The target is ribosomal RNA small subunit methyltransferase G from an Actinomycetes bacterium.

Target sequence: MPGAMHELPMTGSPMSEQLFWCLREAQRTGSVGSGALEDHLEQAAGYFASGGPPGGVCVDLGSGGGLPALPLALAYPTTSWTLVEAWERRAALLRRFVRLLELTGRVSVVHDRAERAARGSLRGAADVVTARSFGPAAVTLECAAPLVRVGGHIVLSVREAEAPWPIDQLEQLGLGAGTDWQAGRFHYRCVESLAQCPEKYPRRPGQAEKAPLF

Starting binder sequence: MSEEEYDAELDKEFAVKQALFKILRAAGGDKAKFEEIKNSEVSWLKEEGYPESVIERVRSVDFEEALRER

Predicted starting complex, target first:
Amino acid sequence: MPGAMHELPMTGSPMSEQLFWCLREAQRTGSVGSGALEDHLEQAAGYFASGGPPGGVCVDLGSGGGLPALPLALAYPTTSWTLVEAWERRAALLRRFVRLLELTGRVSVVHDRAERAARGSLRGAADVVTARSFGPAAVTLECAAPLVRVGGHIVLSVREAEAPWPIDQLEQLGLGAGTDWQAGRFHYRCVESLAQCPEKYPRRPGQAEKAPLF
Amino acid sequence: MSEEEYDAELDKEFAVKQALFKILRAAGGDKAKFEEIKNSEVSWLKEEGYPESVIERVRSVDFEEALRER
């Protein structure tokens, strides 16, 4: 449902007050940066602004305070989500948010590194993988590519004028060239999985940071 | 405050908020219905063994306060 997310105001949903409360708690504890919560919600909404809604299965990498996943889960009730978070206290806080938002039936939190999560049942399972401020693009894509199914998509926030990602390394991960869009002042890039990500990826925890593909 | 004390206080805070949001949603903006549902929720919290501090915070919040603190 292209564009439906940005036309369903976050503040108008049944859980909007609970979501604002969760995000304020995430700010207080440092999982979400300072700044207007409305801006954080606008940024989250833009992830799904360009194309149709994702398929049913979504994964959010390095979820932190639940952005963009929790607002998107509320706006798109037919989606299911796995929030992958390596930090124990952040994962614990996210589980409390999921309960408060009454999302335990379709949102789960996995306390693990992305590399280890991609070696289990999440591998190749996602229709969409999202990430915000997870790390450099090369690190993020190496961690996300193994999770997305062939024909699925990875959606990242990017800065205005983000340089194209090198096509050889995208193809090395089974990914196609990026497609960009803007929603408000926020910019996004989406890549499609065109082939199965090679089994060697993701490399062991820490390797992508030490020796990024690009 | 120790990490364990911080987590325990956070759990109590979430329990109170969860109860109040549930009461508000079921009451649908009706003050009298809010009080009725709150009394029922307080009884349920006691039966489930929630800490007395959680039960007392839920009991003590009236409709106007609950709306203000959403």

Every structure and outcome described here comes from a model's prediction, and none from an experiment.

## Mutant 1: K17->M

The first substitution, K17->M, replaces a lysine in the binder's first helix that lies against the target's W21. The predicted effect is essentially neutral, so the starting design remains the incumbent, the best design so far. Methionine still touches W21, probably because its chain resembles the hydrocarbon stem of lysine. The backbone of binder M1 also gains a hydrogen bond to target R89.

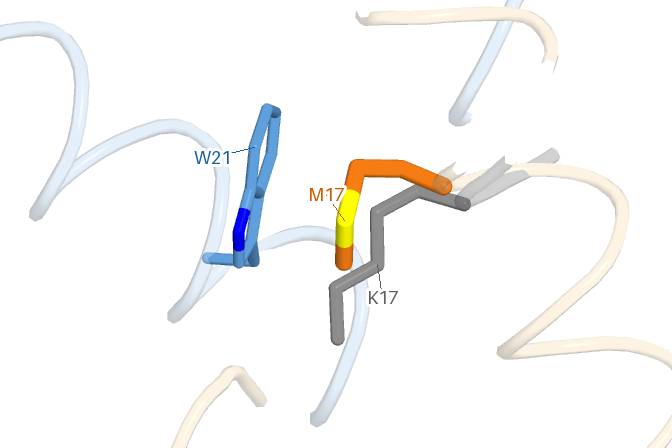
K17->M beside target W21, with the old side chain in gray, the new one in orange and target residues in blue. Only one of the repeated predictions is pictured each time, with dashes for its possible hydrogen bonds; the discussion ignores those that don't recur across predictions.

## Mutant 2: F14->S

Binder F14 nestles among the target's W21, L93, R96, F97 and L100. Exchanging it for serine has a strongly negative predicted effect. The model cannot place this mutant reliably, presumably because a small hydroxyl side chain leaves a largely hydrophobic patch uncovered.

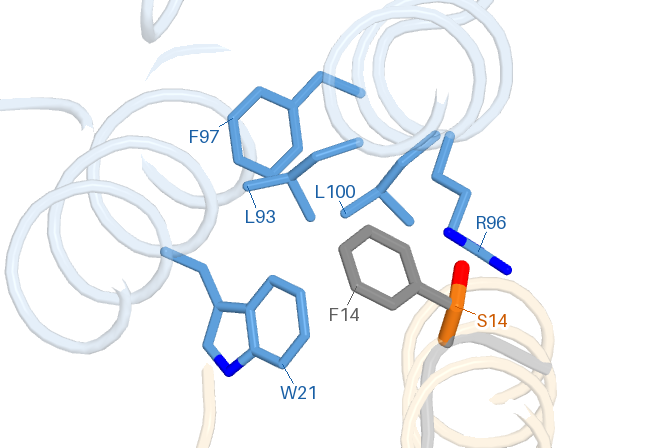
F14->S laid onto the incumbent's pose, with target W21, L93, R96, F97 and L100.

## Mutant 3: F14->D

F14->D puts an acid where the same ring meets W21 and its neighbors on the target. The predicted effect is again strongly negative, and no dependable pose emerges. Aspartate could in principle pair with target R96, but losing the ring and placing a charge among nonpolar groups probably cost much more.

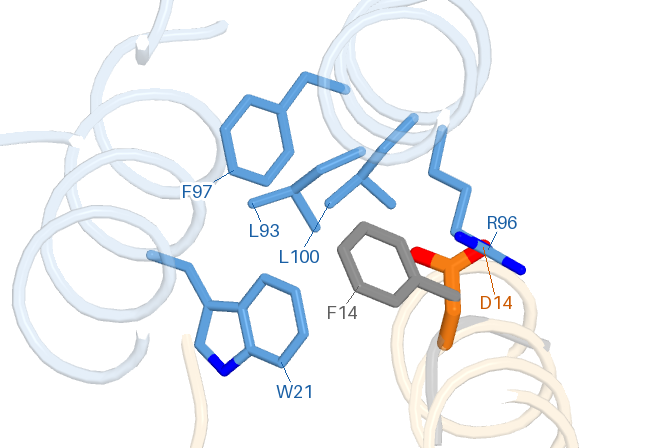
F14->D laid onto the incumbent's pose, with target W21, L93, R96, F97 and L100.

## Mutant 4: D11->E

Binder D11 forms a salt bridge with target R96, and D11->E lengthens it by one methylene. The predicted effect is large and negative, with the binder's position left uncertain. Since the charge is unchanged, the reach of the side chain may matter here.

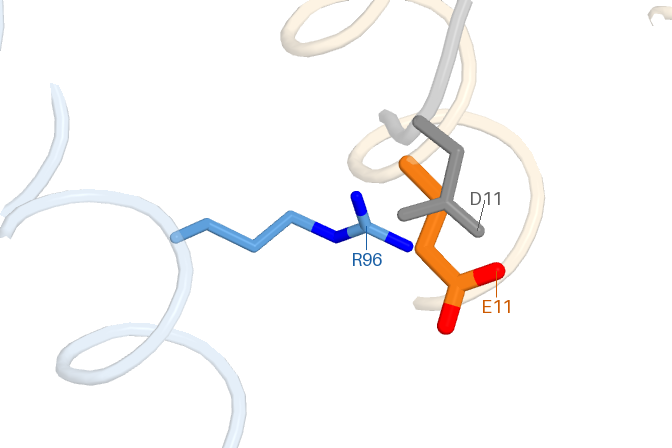
D11->E with target R96.

## Mutant 5: D11->L

D11->L trades the same partner of target R96 for a hydrophobic residue. This too has a strongly negative predicted effect and yields no trustworthy pose. Leucine cannot form a salt bridge and, like glutamate, is larger than aspartate, so the site may need both charge and compactness.

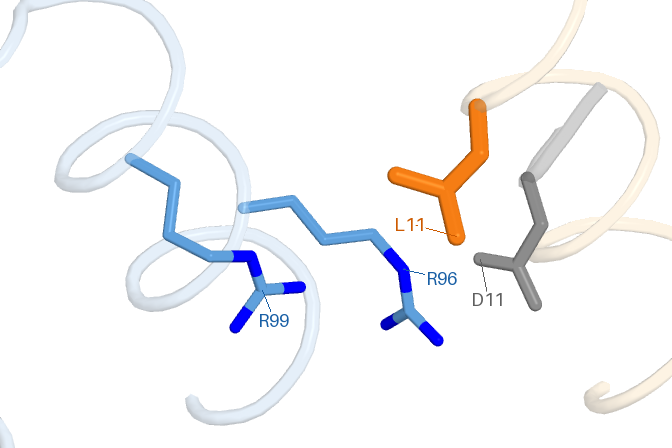
D11->L with target R96 and R99.

## Mutant 6: R70->E

The binder ends in a loop, where R70 rests against target E17 and forms a salt bridge with it. For R70->E, the predicted effect is plainly negative. The complex is no longer modelled with confidence, plausibly because an attractive pair has become two repelling acids.

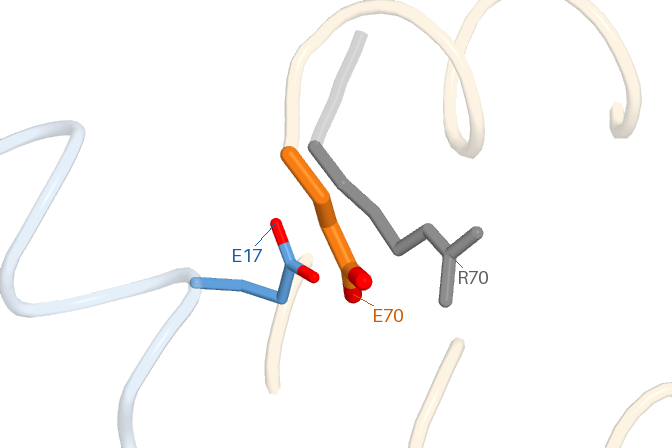
R70->E with target E17.

## Mutant 7: Q18->I

Binder Q18, one helical turn beyond F14, touches target L100. Replacing it with isoleucine has a strongly positive predicted effect, and this mutant becomes the incumbent. I18 lies against both R99 and L100 of the target, and binder K17 now reaches L100 too. A nonpolar side chain probably suits the leucine and the arginine's stem better than an amide does, extending the hydrophobic patch around binder F14.

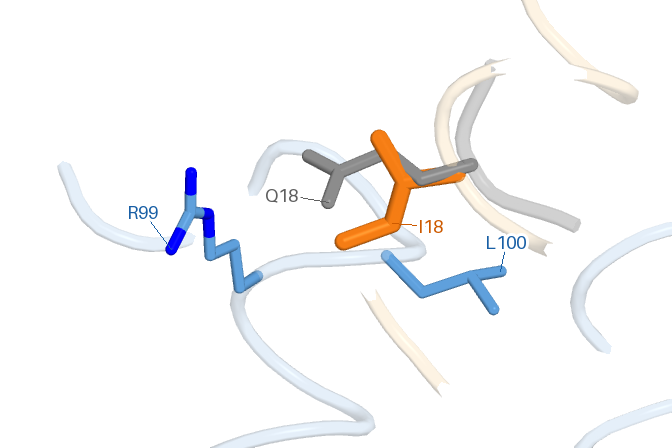
Q18->I with target R99 and L100.

## Mutant 8: D7->E

Binder D7, paired with target R89 at the start, forms its salt bridge with R96 in the incumbent. D7->E gives a clearly positive predicted effect and is carried forward alongside I18. Glutamate keeps the bridge and also lies against target A92 and R96, while binder E3 settles against R89. The added packing seems to outweigh a close approach to the like-charged target E88.

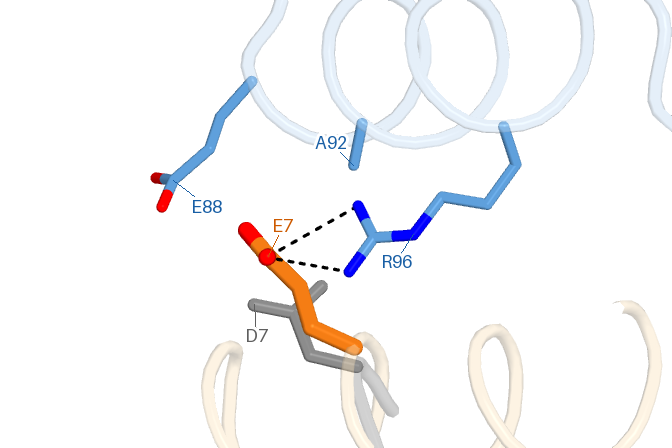
D7->E with target E88, A92 and R96.

## Mutant 9: L10->K

L10->K alters a binder leucine that fits against the target's A92, L93 and R96. Its predicted effect is strongly negative, and the model finds no convincing arrangement. Lysine likely fits the nonpolar surface poorly while bringing a positive charge close to R96.

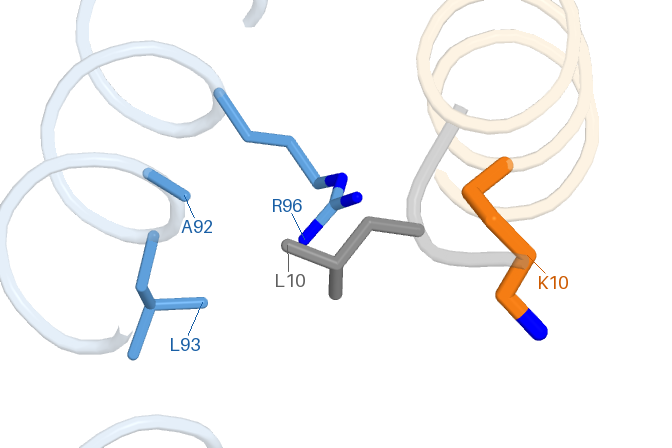
L10->K with target A92, L93 and R96.

## Mutant 10: K17->M

K17->M returns, now in an incumbent whose K17 touches both W21 and L100 of the target. This time the predicted effect is strongly negative. Methionine keeps only W21, and binder E13 no longer sits near target E25, although easing that repulsion should help. The lost L100 contact, which the starting design did not have, may explain why a once neutral substitution has become costly.

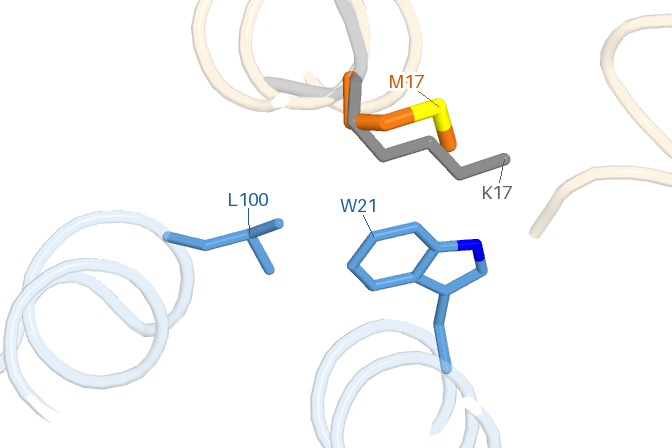
K17->M with target W21 and L100, the incumbent laid onto the mutant's pose.

## Mutant 11: F14->I

With F14->I, a branched hydrocarbon replaces the ring that contacts target W21, L93, R96, F97 and L100. A large negative effect is predicted. Isoleucine holds on to W21 and R96 but misses the rest, and binder K17 loses L100. Hydrophobicity alone appears insufficient without the ring's size and shape.

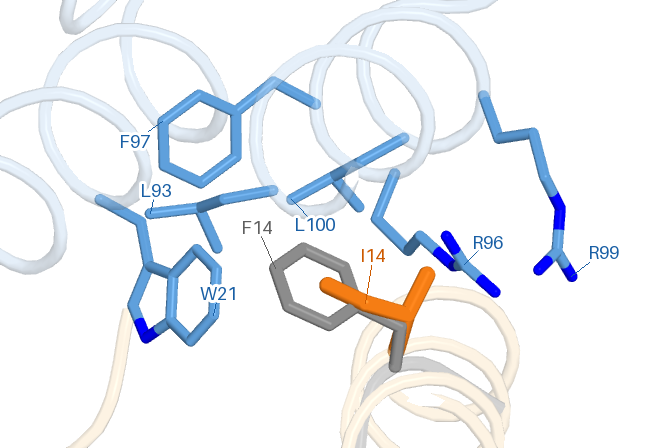
F14->I with target W21, L93, R96, F97, R99 and L100.

## Mutant 12: F14->D

F14->D again removes the ring from the patch around target W21 and F97, now with binder E7 and I18 present. The predicted effect remains strongly negative, with no reliable pose. Those two gains apparently cannot make up for the missing phenylalanine.

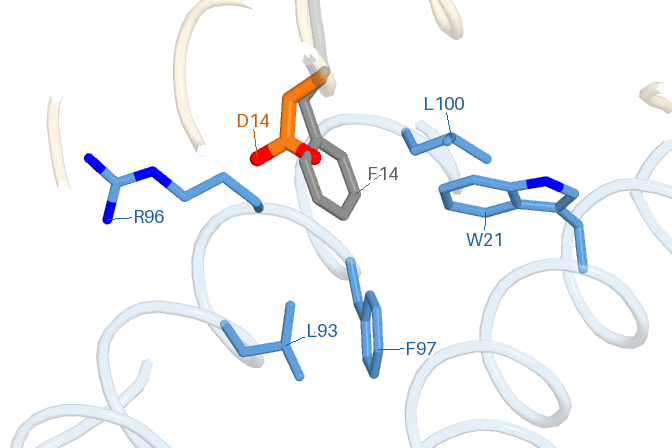
F14->D laid onto the incumbent's pose, with target W21, L93, R96, F97 and L100.

## Mutant 13: E3->R

Binder E3 touches target E88 and R89, sharing the charge of the first and forming a salt bridge with the second. Reversing its charge with E3->R has a negligible predicted effect, so the incumbent stands. Arginine lies against E88 and bridges to it but gives up R89. Either charge probably gains one partner while disagreeing with the other.

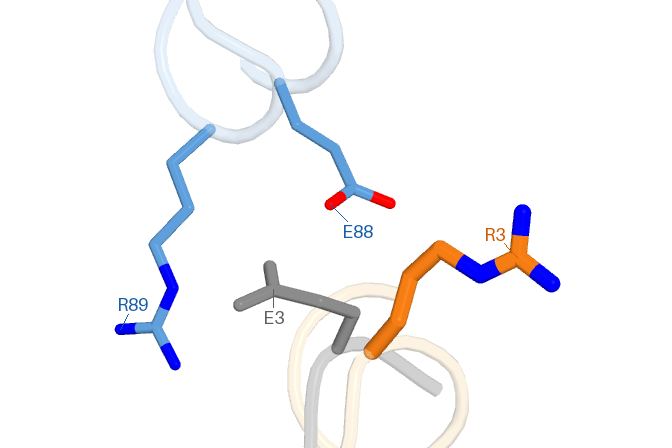
E3->R with target E88 and R89.

## Mutant 14: Y6->D

The ring of binder Y6 leans on target R89. When aspartate takes its place, the predicted effect is strongly negative and the binding mode becomes uncertain. An acid might seem a natural partner for arginine, but a broad aromatic face probably supports the guanidinium group and its stem better.

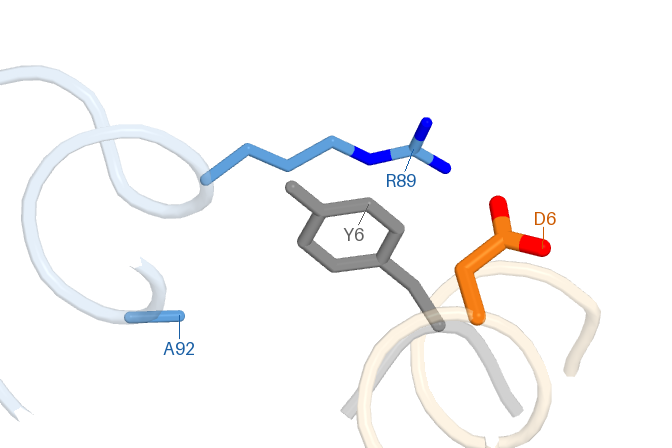
Y6->D laid onto the incumbent's pose, with target R89 and A92.

## Mutant 15: D11->E

In the incumbent, binder D11 forms salt bridges with both R96 and R99 of the target. D11->E once more has a strongly negative predicted effect. Both bridges survive, so the contacts do not explain the loss. The longer chain may pay a price in strain or flexibility, although the same lengthening helps at binder position 7.

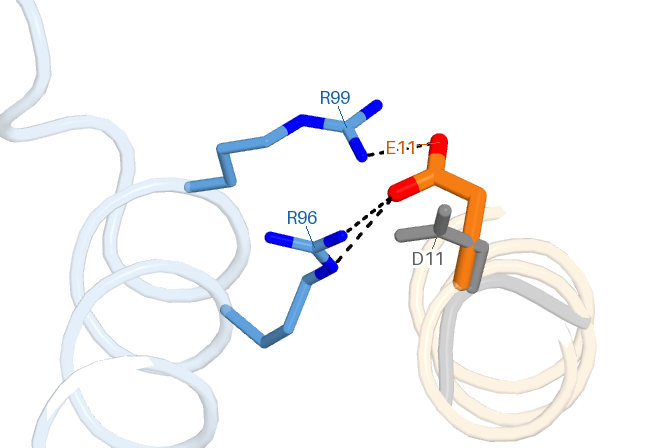
D11->E with target R96 and R99.

## Mutant 16: F21->K

Binder F21 spreads across the target's E17, Q18, W21 and L100. For F21->K the predicted effect is large and negative, and the model settles on no credible pose. Lysine could pair with target E17, but its narrow chain probably cannot cover the surface that the ring does.

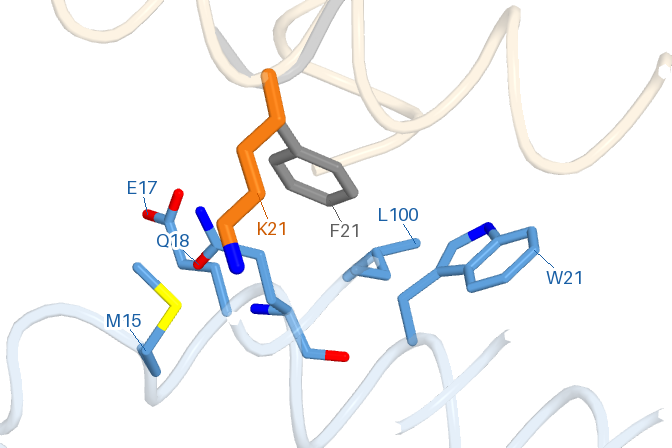
F21->K laid onto the incumbent's pose, with target M15, E17, Q18, W21 and L100.

## Mutant 17: Y6->E

Y6->E puts a longer acid in place of the binder tyrosine that rests on target R89. The predicted effect is strongly negative. Glutamate makes no consistent contact and the binder shifts, with its M1 losing the hydrogen bond to R89 and its E3 no longer packed against target E88 or R89. Taken with Y6->D, this suggests that the ring steadies this end of the helix.

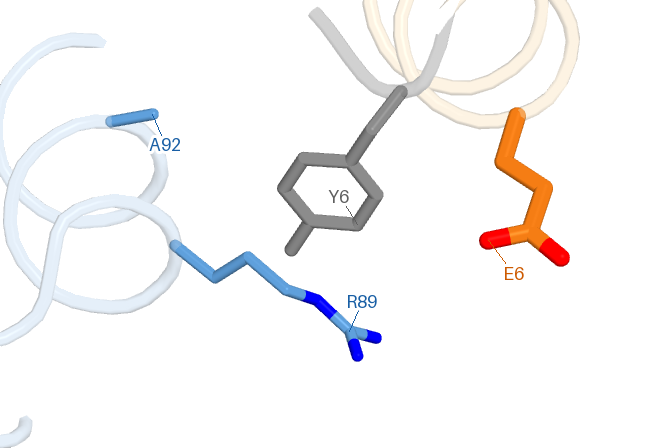
Y6->E with target R89 and A92.

## Mutant 18: E3->Q

E3->Q removes the charge from the binder residue that bridges to target R89 and sits close to the acidic E88. A clearly positive effect is predicted, and the mutant takes over as incumbent. Glutamine stays against E88 and hydrogen bonds to R89. A neutral amide can probably engage both neighbors without repelling either, which neither glutamate nor arginine can do.

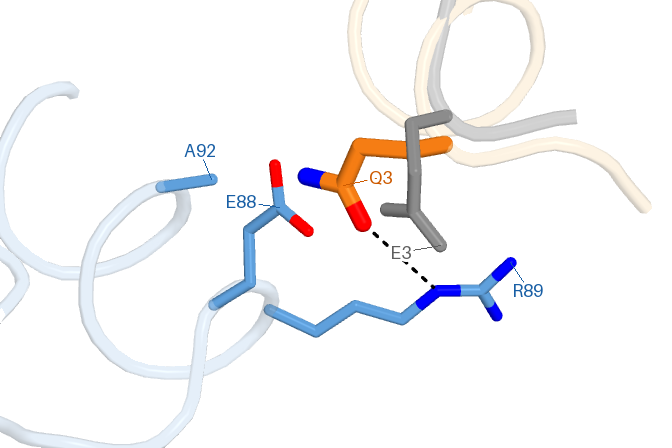
E3->Q with target E88, R89 and A92, the previous incumbent laid onto the mutant's pose.

## What this target wants

The best design overall combines Q18->I, D7->E and E3->Q. Its predicted improvement over the start is large, and its interface is modelled with confidence.

Final binder sequence: MSQEEYEAELDKEFAVKIALFKILRAAGGDKAKFEEIKNSEVSWLKEEGYPESVIERVRSVDFEEALRER

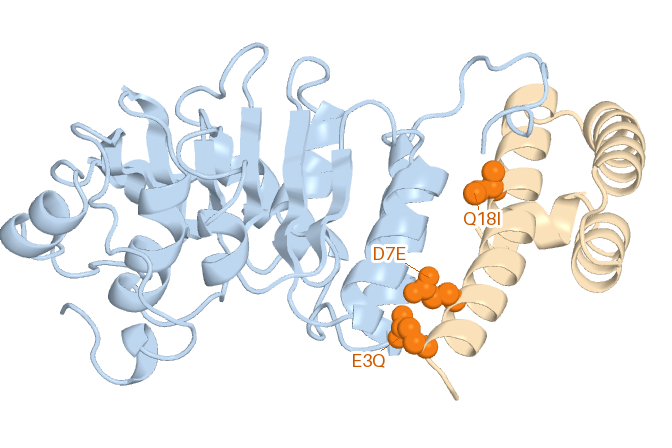
The final complex, with the target in pale blue, the binder in pale orange and the side chains changed by E3->Q, D7->E and Q18->I as orange spheres.

The predictions favor a helix that presents a hydrophobic face to the target's W21, L93, F97 and L100. On the binder, F14 is central, flanked by L10, the aromatic F21 and a nonpolar I18. With E7 and I18 in place, lysine is preferred to methionine at position 17, where it touches target W21 and L100.

Around that core, the target's arginines call for different partners. Target R96 and R99 favor the short acid of binder D11, with the longer E7 also reaching R96. Target R89 favors the ring of binder Y6 and, because E88 lies alongside, a neutral hydrogen bonder at position 3. Target E17 favors the binder's terminal arginine over an acid. Binder R25 also pairs with target E102, though no mutant tests its contribution.

The predictions argue against putting charges in place of binder Y6, L10, F14 or F21, even when an opposite charge lies nearby. They also disfavor shrinking F14, even to another hydrophobic residue, and enlarging D11, even to another acid.